Designing a nanobody against an AsnC family transcriptional regulator

Target sequence: MMQRFFIFVQAATGKASELGVAIAKSRISYIKDISSISGKWDLLLRVEIDGRRDVSQDVISQLFRFPNIVKTKTVVAYAVYDPADYTLEDDFD

Starting nanobody: QVQLQESGGGLVQAGGSLRLSCAASGTSVSSNIMGWYRQAPGKERELVAGILISGSTIYADSVKSRFTISRDNAKNTVYLQMNSLKPEDTAVYYCAARGVGEDSRMYWGQGTQVTVSS

Modelled complex:
């Protein structure tokens, strides 16, 4: 089963754009999108990963190669409210 | 406060070996992903080797099979054994620590110079 995480990332001073590009170019398969965000954090990563995998080994080890990541905060997200489950638009196909 | 102190750098001839040490205080090496980065003049800092909390290791392709990262939990110290050194390995080597919990922060050592002469 797939688990969803959001990872808030603080970049080294002045390096947020460079970092976002570097992470995007790395093509890490479990990172589904990267957003630039306002506030204390610079980037938001949406991560989807197989629940049988060790999140700390698989996620943090891949991010360890980016020295401009100063700190992160990881939040588990449970995908229990999918709008597609509450609409008839899929019936048009 | 987390402090990381590197030692063991120096001048060595190509083909030689060095062993770098990183003594940690204020945190346990067993509670962090520990690693070594290097930075050559005019270049960006790059990952050389990492050791996960589990003990699993990762290496940059350029150093694979030549360098070995290890950890001594009793001495709270991480090592980088560098064999078959090349002039392109010349850099300042930094020890780094990163926690793996919900809140994760990178800590850096001061760096130790490694110079490989031909």
């Amino acid at each position: 089963m797939m688990q969803r995480f959001f990872i808030f990332v603080q970049a080294a001073t002045g390096k947020a754009s460079e970092l976002g590009v570097a992470i995007a170019k790395s093509r890490i398969s479990y990172i589904k999108d990267i957003s630039s965000i306002s506030g204390k954090w610079d980037l938001l990563l949406r991560v989807e990963i197989d629940g049988r995998r060790d999140v700390s080994q698989d996620v943090i080890s891949q991010l360890f190669r980016f020295p401009n990541i100063v700190k992160t905060k990881t939040v588990v997200a449970y995908a229990v409210y999918d709008p597609a489950d509450y609409t008839l638009e899929d019936d048009f196909d | 406060q987390v402090q990381l102190q590197e030692s063991g750098g120096g001048l060595v001839q190509a083909g030689g070996s060095l062993r770098l040490s990183c003594a940690a205080s204020g945190t346990s090496v067993s509670s962090n992903i520990m690693g070594w980065y290097r930075q050559a003049p005019g270049k960006e800092r790059e990952l050389v080797a990492g050791i996960l909390i589990s003990g699993s290791t990762i290496y940059a392709d350029s150093v694979k099979s030549r360098f070995t990262i290890s950890r001594d939990n009793a001495k709270n110290t991480v090592y980088l054994q560098m064999n078959s050194l090349k002039p392109e390995d010349t850099a300042v080597y930094y020890c780094a620590a990163r926690g793996v919990g919900e809140d994760s922060r990178m800590y850096w050592g001061q760096g130790t110079q490694v110079t490989v002469s031909s």

The target is an AsnC family transcriptional regulator from Sphingomonadaceae, possibly a single domain of it. The site runs from a helix bearing Ile60, Ser61 and Phe64, through a loop containing Pro67, into a strand spanning Val70 to Thr74. The starting nanobody lays its CDR3 loop along that strand and surrounds the target's Phe64 with its own Ile33, Tyr37, Leu47, Arg98 and Met106.

Residues are numbered sequentially along each chain, not by an antibody scheme. All structures and effects here come from computation, not experiment. Each candidate is made by editing the nanobody and is compared with the best design so far, initially the starting sequence.

Problem: What does p.Ser104Ala do in CDR3?

Solution: Predicted binding is essentially unchanged, and the edit is not kept. The binder's Ser104 hydrogen-bonds to the target's Thr72 backbone to backbone, and alanine does the same. The serine hydroxyl appears dispensable.

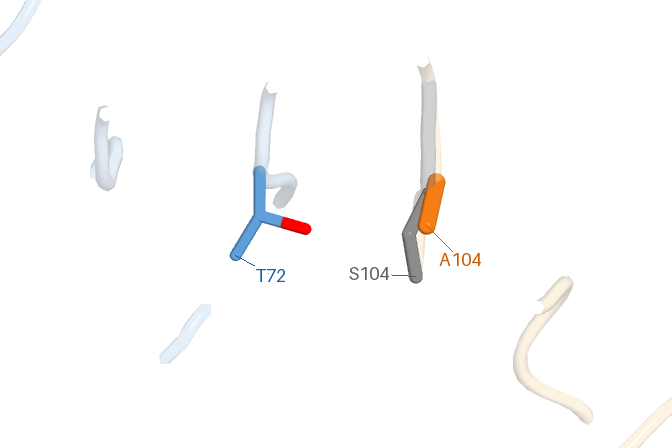
The p.Ser104Ala edit beside target Thr72, with the old side chain gray, the new one orange and the target blue. Dashes in these pictures mark polar contacts in a single prediction; the discussion ignores those that don't recur across predictions.

Problem: What happens when p.Ser104Ala is combined with p.Met106Lys, also in CDR3?

Solution: The modelled interaction gets weaker, so the pair is dropped. The binder's Met106 lies against target Phe64 and pairs its backbone with Val70, whereas this candidate has no reliable placement. Since alanine alone is neutral, suspicion falls on the charged lysine.

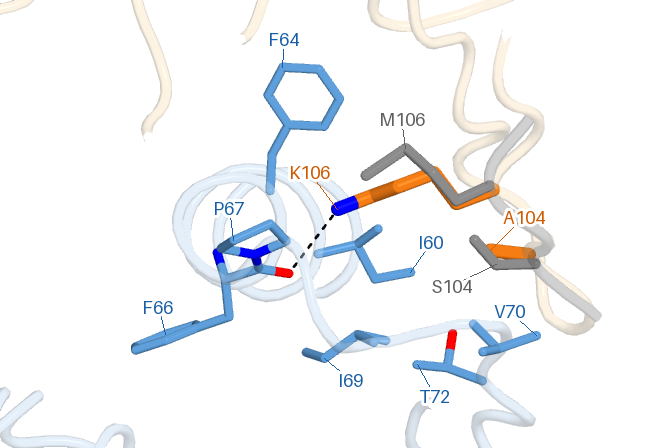
The p.Ser104Ala and p.Met106Lys edits with target residues including Phe64, Val70 and Thr72.

Problem: How does the nanobody respond to p.Ser104Asp?

Solution: This edit is predicted to diminish binding and is set aside. The original backbone bond to target Thr72 can no longer be confirmed, because the docking becomes uncertain. Aspartate is larger than serine and charged, and either property could disturb closely paired strands.

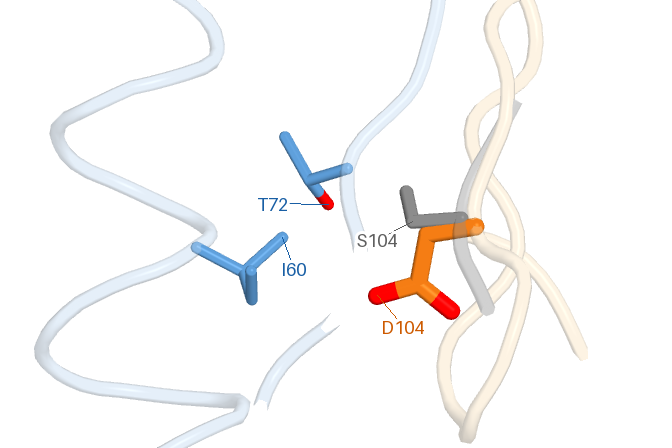
The p.Ser104Asp edit near target Ile60 and Thr72.

Problem: What is the effect of p.Met106Lys by itself?

Solution: Predicted binding is sharply reduced, and methionine stays. Its contact with target Phe64 and its backbone bond to Val70 give way to an unsettled complex. The binder's Arg98 already occupies this patch, so a second positive charge may be hard to accommodate.

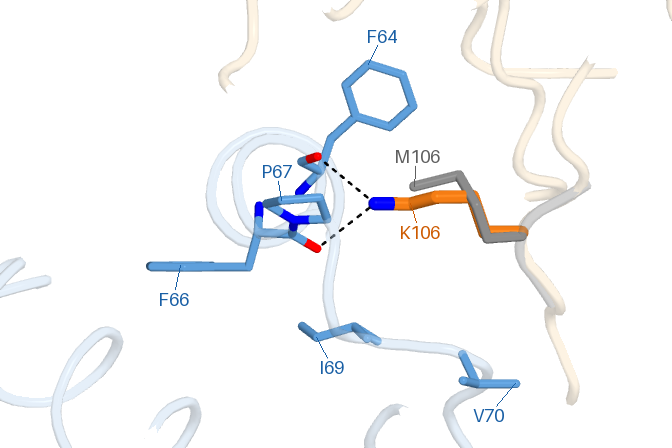
The p.Met106Lys edit with target Phe64, Phe66, Pro67, Ile69 and Val70.

Problem: What follows from p.Arg105Pro in CDR3?

Solution: The modelled interaction weakens, and the edit is discarded. The binder's Arg105 rests against target Lys71, while proline only grazes Val70 and Lys71. Proline also restricts the backbone, which probably suits it poorly to a position between two residues that pair with the target's strand.

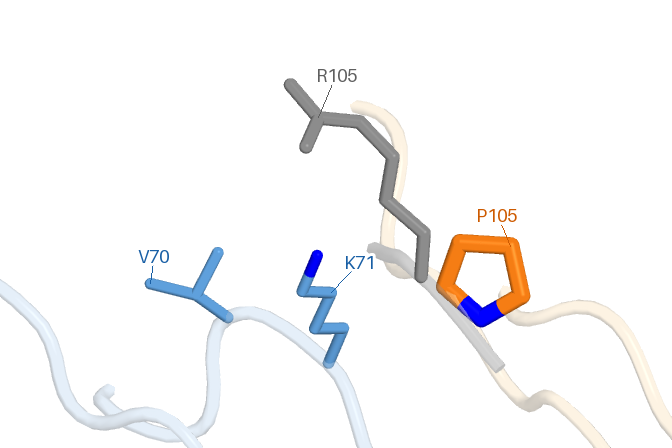
The p.Arg105Pro edit beside target Val70 and Lys71.

Problem: What does p.Ser104Arg do to the candidate?

Solution: It is predicted to diminish binding greatly, so it is not kept. Serine pairs with the backbone of target Thr72, but with arginine no dependable arrangement emerges. As both charges fare badly here while alanine is tolerated, limited room is a plausible explanation.

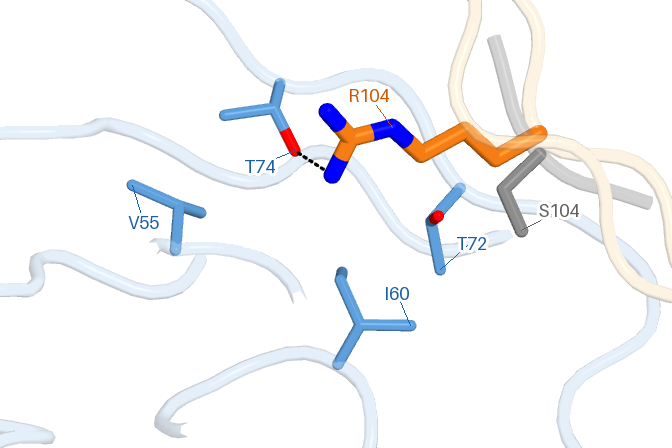
The p.Ser104Arg edit with target Val55, Ile60, Thr72 and Thr74.

Problem: How do p.Gly35Ser in CDR1 and p.Ser104Leu in CDR3 fare together?

Solution: Predicted binding is reduced, and neither goes forward. Beforehand, the binder's Gly35 just brushes target Phe64 and Ser104 bonds to Thr72; afterwards, the nanobody's position is unclear. Both edits add bulk, and their effects cannot be separated.

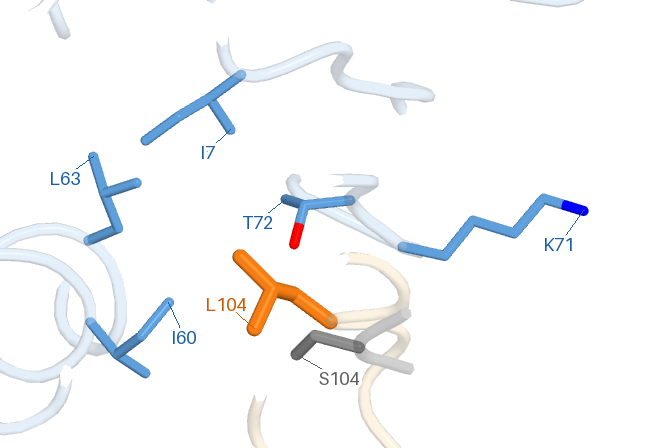
The p.Ser104Leu edit, overlaid on the earlier design's pose, with target residues including Ile60, Leu63 and Thr72.

Problem: What comes of p.Ser54Tyr in CDR2 with p.Arg105Phe in CDR3?

Solution: The modelled interaction stays about level, so the starting design remains the best design so far. Tyrosine settles against target Gln57, which serine hardly reaches, and the binder's Ile53 joins it. Phenylalanine takes over arginine's contact with target Lys71, while the binder's Val100 leaves target Ile60. The rings fit, with no net benefit.

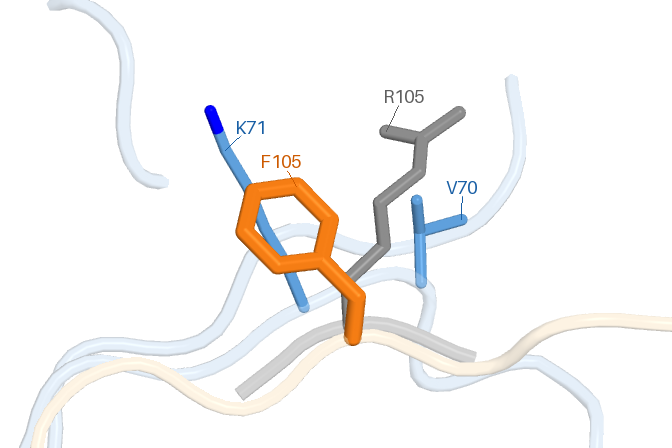
The p.Arg105Phe edit beside target Val70 and Lys71.

Problem: What does p.Gly35Tyr do in CDR1?

Solution: The modelled interaction gets much weaker, and glycine is retained. Glycine lies at the fringe of target Phe64, and the tyrosine candidate cannot be placed with confidence. Having no side chain at this position may be what leaves space for the target's ring.

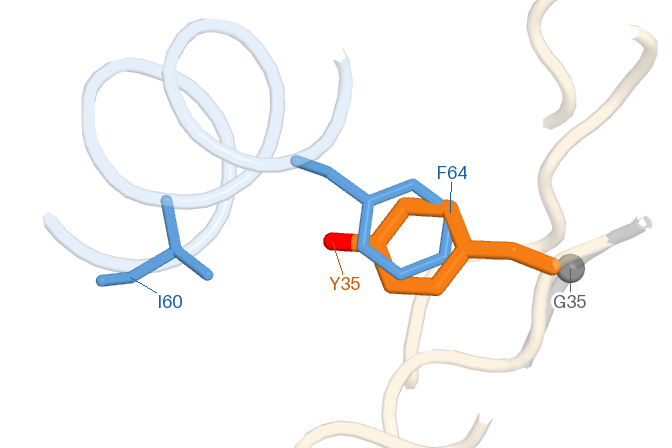
The p.Gly35Tyr edit, overlaid on the earlier design's pose, with target Ile60 and Phe64.

Problem: What is the result of p.Gly50Val and p.Ile58His, both in CDR2?

Solution: Together they are predicted to diminish binding and are dropped. The binder's Gly50 skims target Phe64, and its Ile58 has no consistent partner. With the edits, the binding mode is uncertain. Valine might crowd Phe64, though histidine's share is unknown.

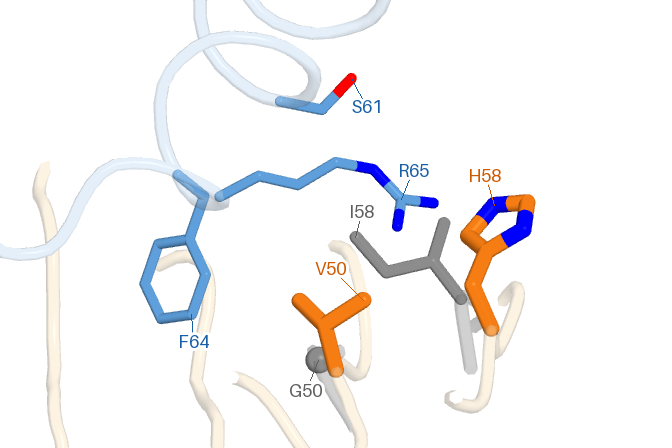
The p.Gly50Val and p.Ile58His edits near target Ser61, Phe64 and Arg65.

Problem: How does p.Ser104Tyr compare with the best design so far?

Solution: Predicted binding falls steeply, and serine stays. The pairing with target Thr72 is replaced by a poorly defined complex. Every residue larger than serine tried here appears in a weaker candidate, suggesting that the backbones can meet only when this side chain is small.

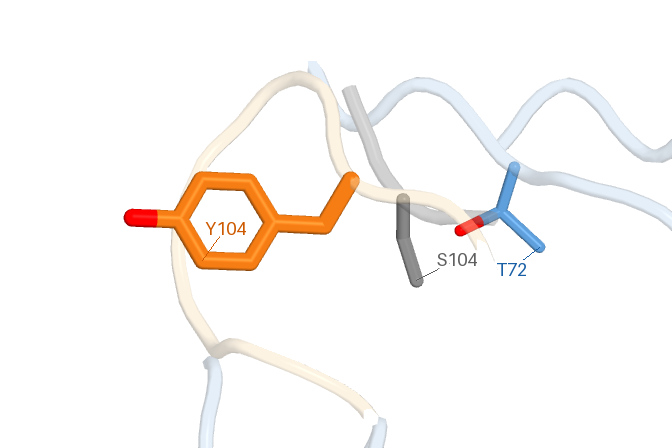
The p.Ser104Tyr edit beside target Thr72.

Problem: What does p.Ile53Pro do in CDR2?

Solution: It is predicted to boost binding, and this candidate becomes the best design so far. Neither isoleucine nor proline touches the target consistently, and the binder's Val100 loses contact with target Ile60, so the contacts do not explain the gain. Proline may hold CDR2 in a useful shape.

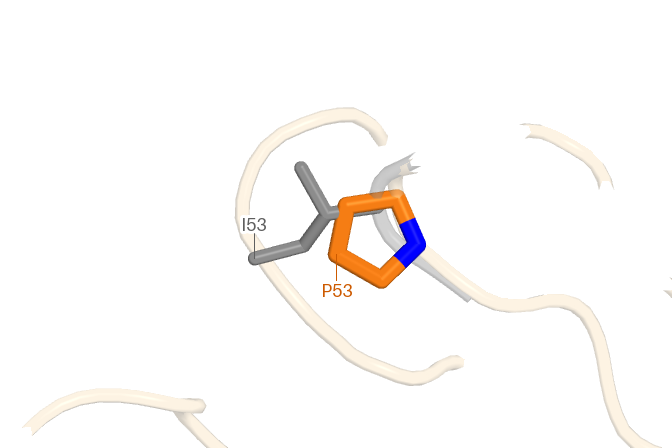
The p.Ile53Pro edit, with no target residue close enough to be drawn.

Problem: With Pro53 in place, what is the effect of p.Gly35Arg and p.Gly50Ser?

Solution: The modelled interaction becomes far weaker, and both edits are discarded. The two binder glycines lightly touch target Phe64, and replacing them leaves no convincing docking. This fits the idea that the ring needs open space, without showing which edit costs more.

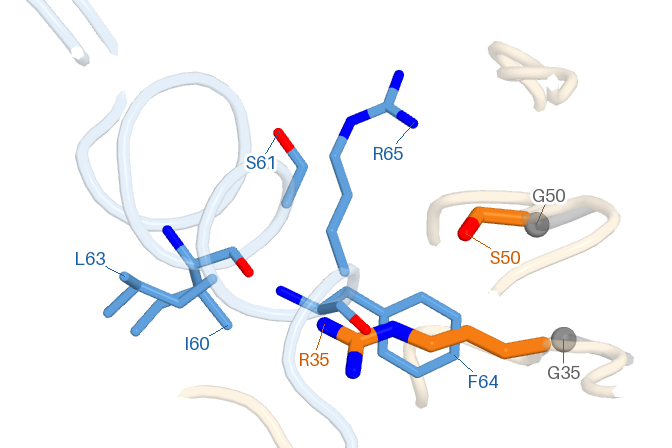
The p.Gly35Arg and p.Gly50Ser edits, overlaid on the earlier design's pose, with target residues including Ile60, Phe64 and Arg65.

Problem: What happens with p.Ile58Met in CDR2 and p.Glu102Pro in CDR3?

Solution: Predicted binding is greatly reduced, so neither is kept. The binder's Ile58 now sits at the edge of target Ser61 and Phe64, and Glu102 pairs its backbone with Thr74. The edited candidate finds no clear position. Proline lacks a backbone amide hydrogen and could disrupt the pairing, but it is not tested alone.

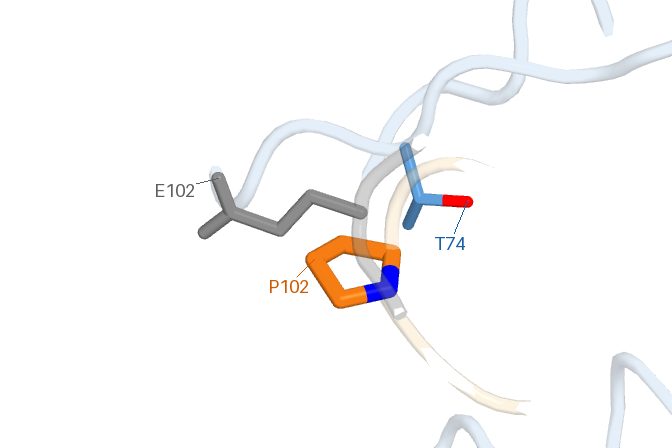
The p.Glu102Pro edit beside target Thr74.

Problem: How do p.Arg98Met and p.Met106Lys behave together in CDR3?

Solution: Predicted binding is improved, and both join Pro53 in the best design so far. The binder's Arg98 touches target Ile60, Phe64 and Ile69 and bonds to the Ile69 backbone, whereas Met98 lies only against Phe64. Lys106 preserves methionine's contacts with target Phe64 and Val70 and adds hydrogen bonds to the backbone of Phe64 and Phe66. The binder's Ala96 also comes against Phe64.

Lysine's amino group suits backbone oxygens exposed at the end of a helix. Because the same lysine fares badly in the starting design, removing Arg98 may be what admits it, in effect relocating the positive charge. However, Pro53 is also present now, and Met98 is never tested separately.

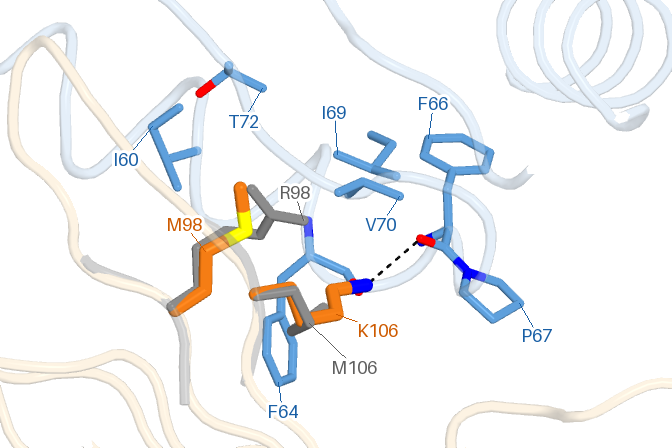
The p.Arg98Met and p.Met106Lys edits with target residues including Phe64, Phe66, Ile69 and Val70.

Problem: What does the charge reversal p.Arg105Glu do?

Solution: Predicted binding hardly changes, and arginine stays. Glutamate removes the pairing of like charges with target Lys71 and still leans on that residue, but forms no salt bridge. The binder's Val100 shifts from target Ser56 to Gln57. Charge at this position seems to matter little.

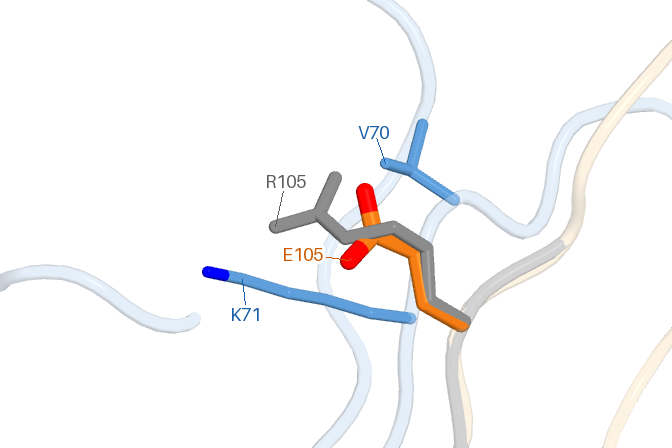
The p.Arg105Glu edit beside target Val70 and Lys71.

Problem: What about p.Ser104Ala and p.Arg105Glu in combination?

Solution: The modelled interaction is much the same, and the pair is not adopted. The backbone bond to target Thr72 and the contact with Lys71 both persist. The binder's Lys106 loses its hydrogen bond to the target's Phe64 backbone, at no evident net cost.

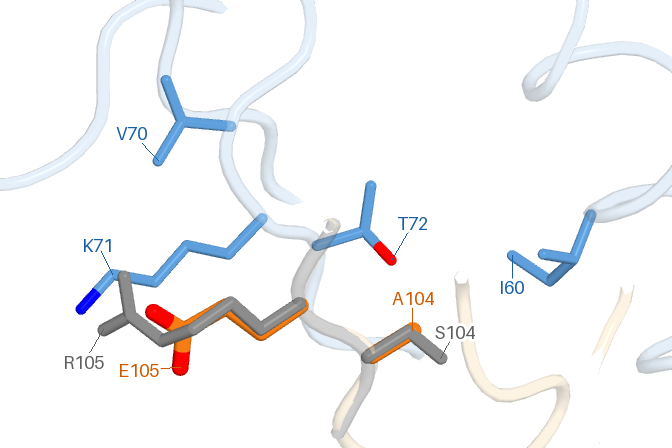
The p.Ser104Ala and p.Arg105Glu edits with target Ile60, Val70, Lys71 and Thr72.

Problem: What does p.Ile33Val do in CDR1?

Solution: It leaves predicted binding about where it is, so isoleucine is retained. Isoleucine reaches target Ile60, Ser61 and Phe64, and the shorter valine reaches only Phe64. The binder's Val100 regains contact with Ile60, which may compensate.

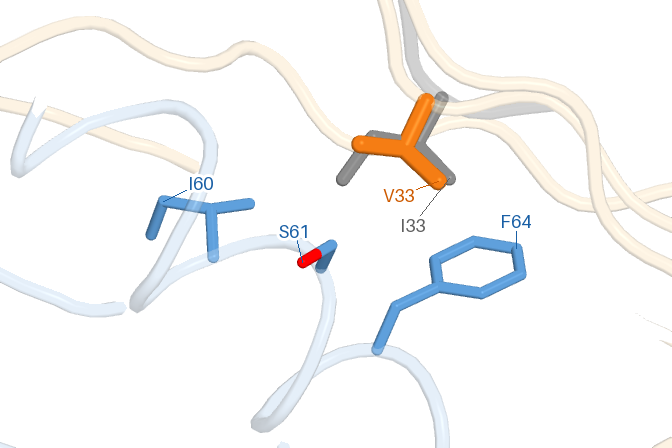
The p.Ile33Val edit with target Ile60, Ser61 and Phe64.

Problem: What is the effect of p.Met98Leu in CDR3?

Solution: The modelled interaction gets weaker, and methionine stays. Leucine keeps the contact with target Phe64 and adds Ile60, but the binder's Lys106 loses both its packing against Phe64 and its bond to that residue's backbone. Branched leucine may displace the lysine where flexible methionine accommodates it.

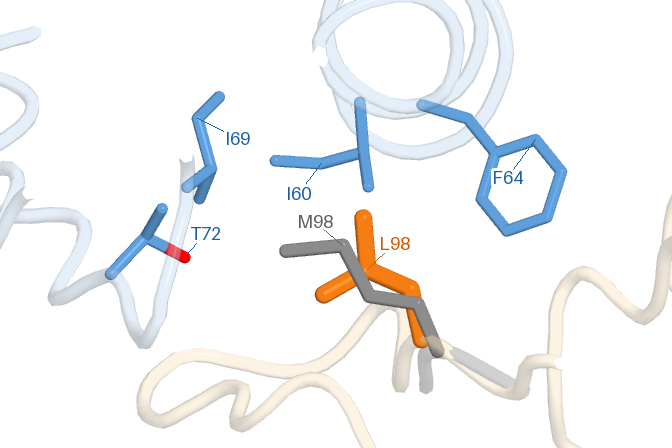
The p.Met98Leu edit with target Ile60, Phe64, Ile69 and Thr72.

The best design overall carries p.Ile53Pro, p.Arg98Met and p.Met106Lys. Its predicted binding is greatly improved over the start, although the modelled interface is only moderately certain.

Final nanobody: QVQLQESGGGLVQAGGSLRLSCAASGTSVSSNIMGWYRQAPGKERELVAGILPSGSTIYADSVKSRFTISRDNAKNTVYLQMNSLKPEDTAVYYCAAMGVGEDSRKYWGQGTQVTVSS

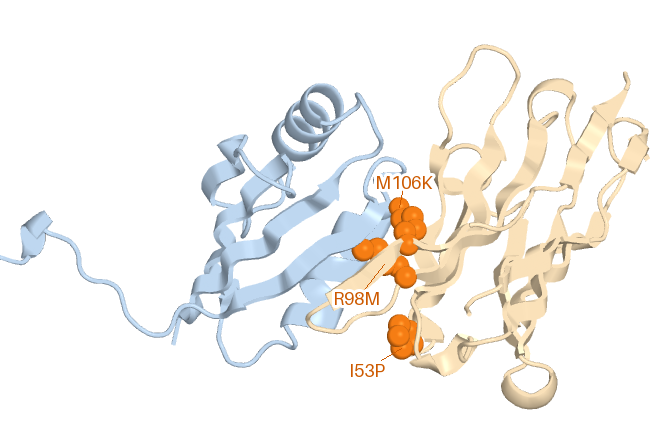
The whole final complex, with the target pale blue, the binder pale orange and the side chains that differ from the start shown as orange spheres.

For this target, the predictions favor a binder that encloses Phe64 and pairs with the neighbouring strand. The binder's Ile33, Tyr37, Leu47, Ala96 and Met98 provide a largely nonpolar surround for the ring, with valine tolerated at 33, while the glycines at 35 and 50 appear to leave it room. Lys106 bonds to the target's backbone at Phe64 and Phe66 and is favored alongside Met98. Proline is preferred at binder position 53, for reasons the contacts do not reveal.

Along the strand, binder positions 102, 104 and 106 pair with the backbone of target Thr74, Thr72 and Val70, and the binder's Asp103 forms a salt bridge with target Lys73. Position 104 does best with serine or alanine, while 105 accepts either charge. The predictions argue against bulk at 35 or 104, proline at 105 and possibly 102, and Lys106 alongside arginine or leucine at 98.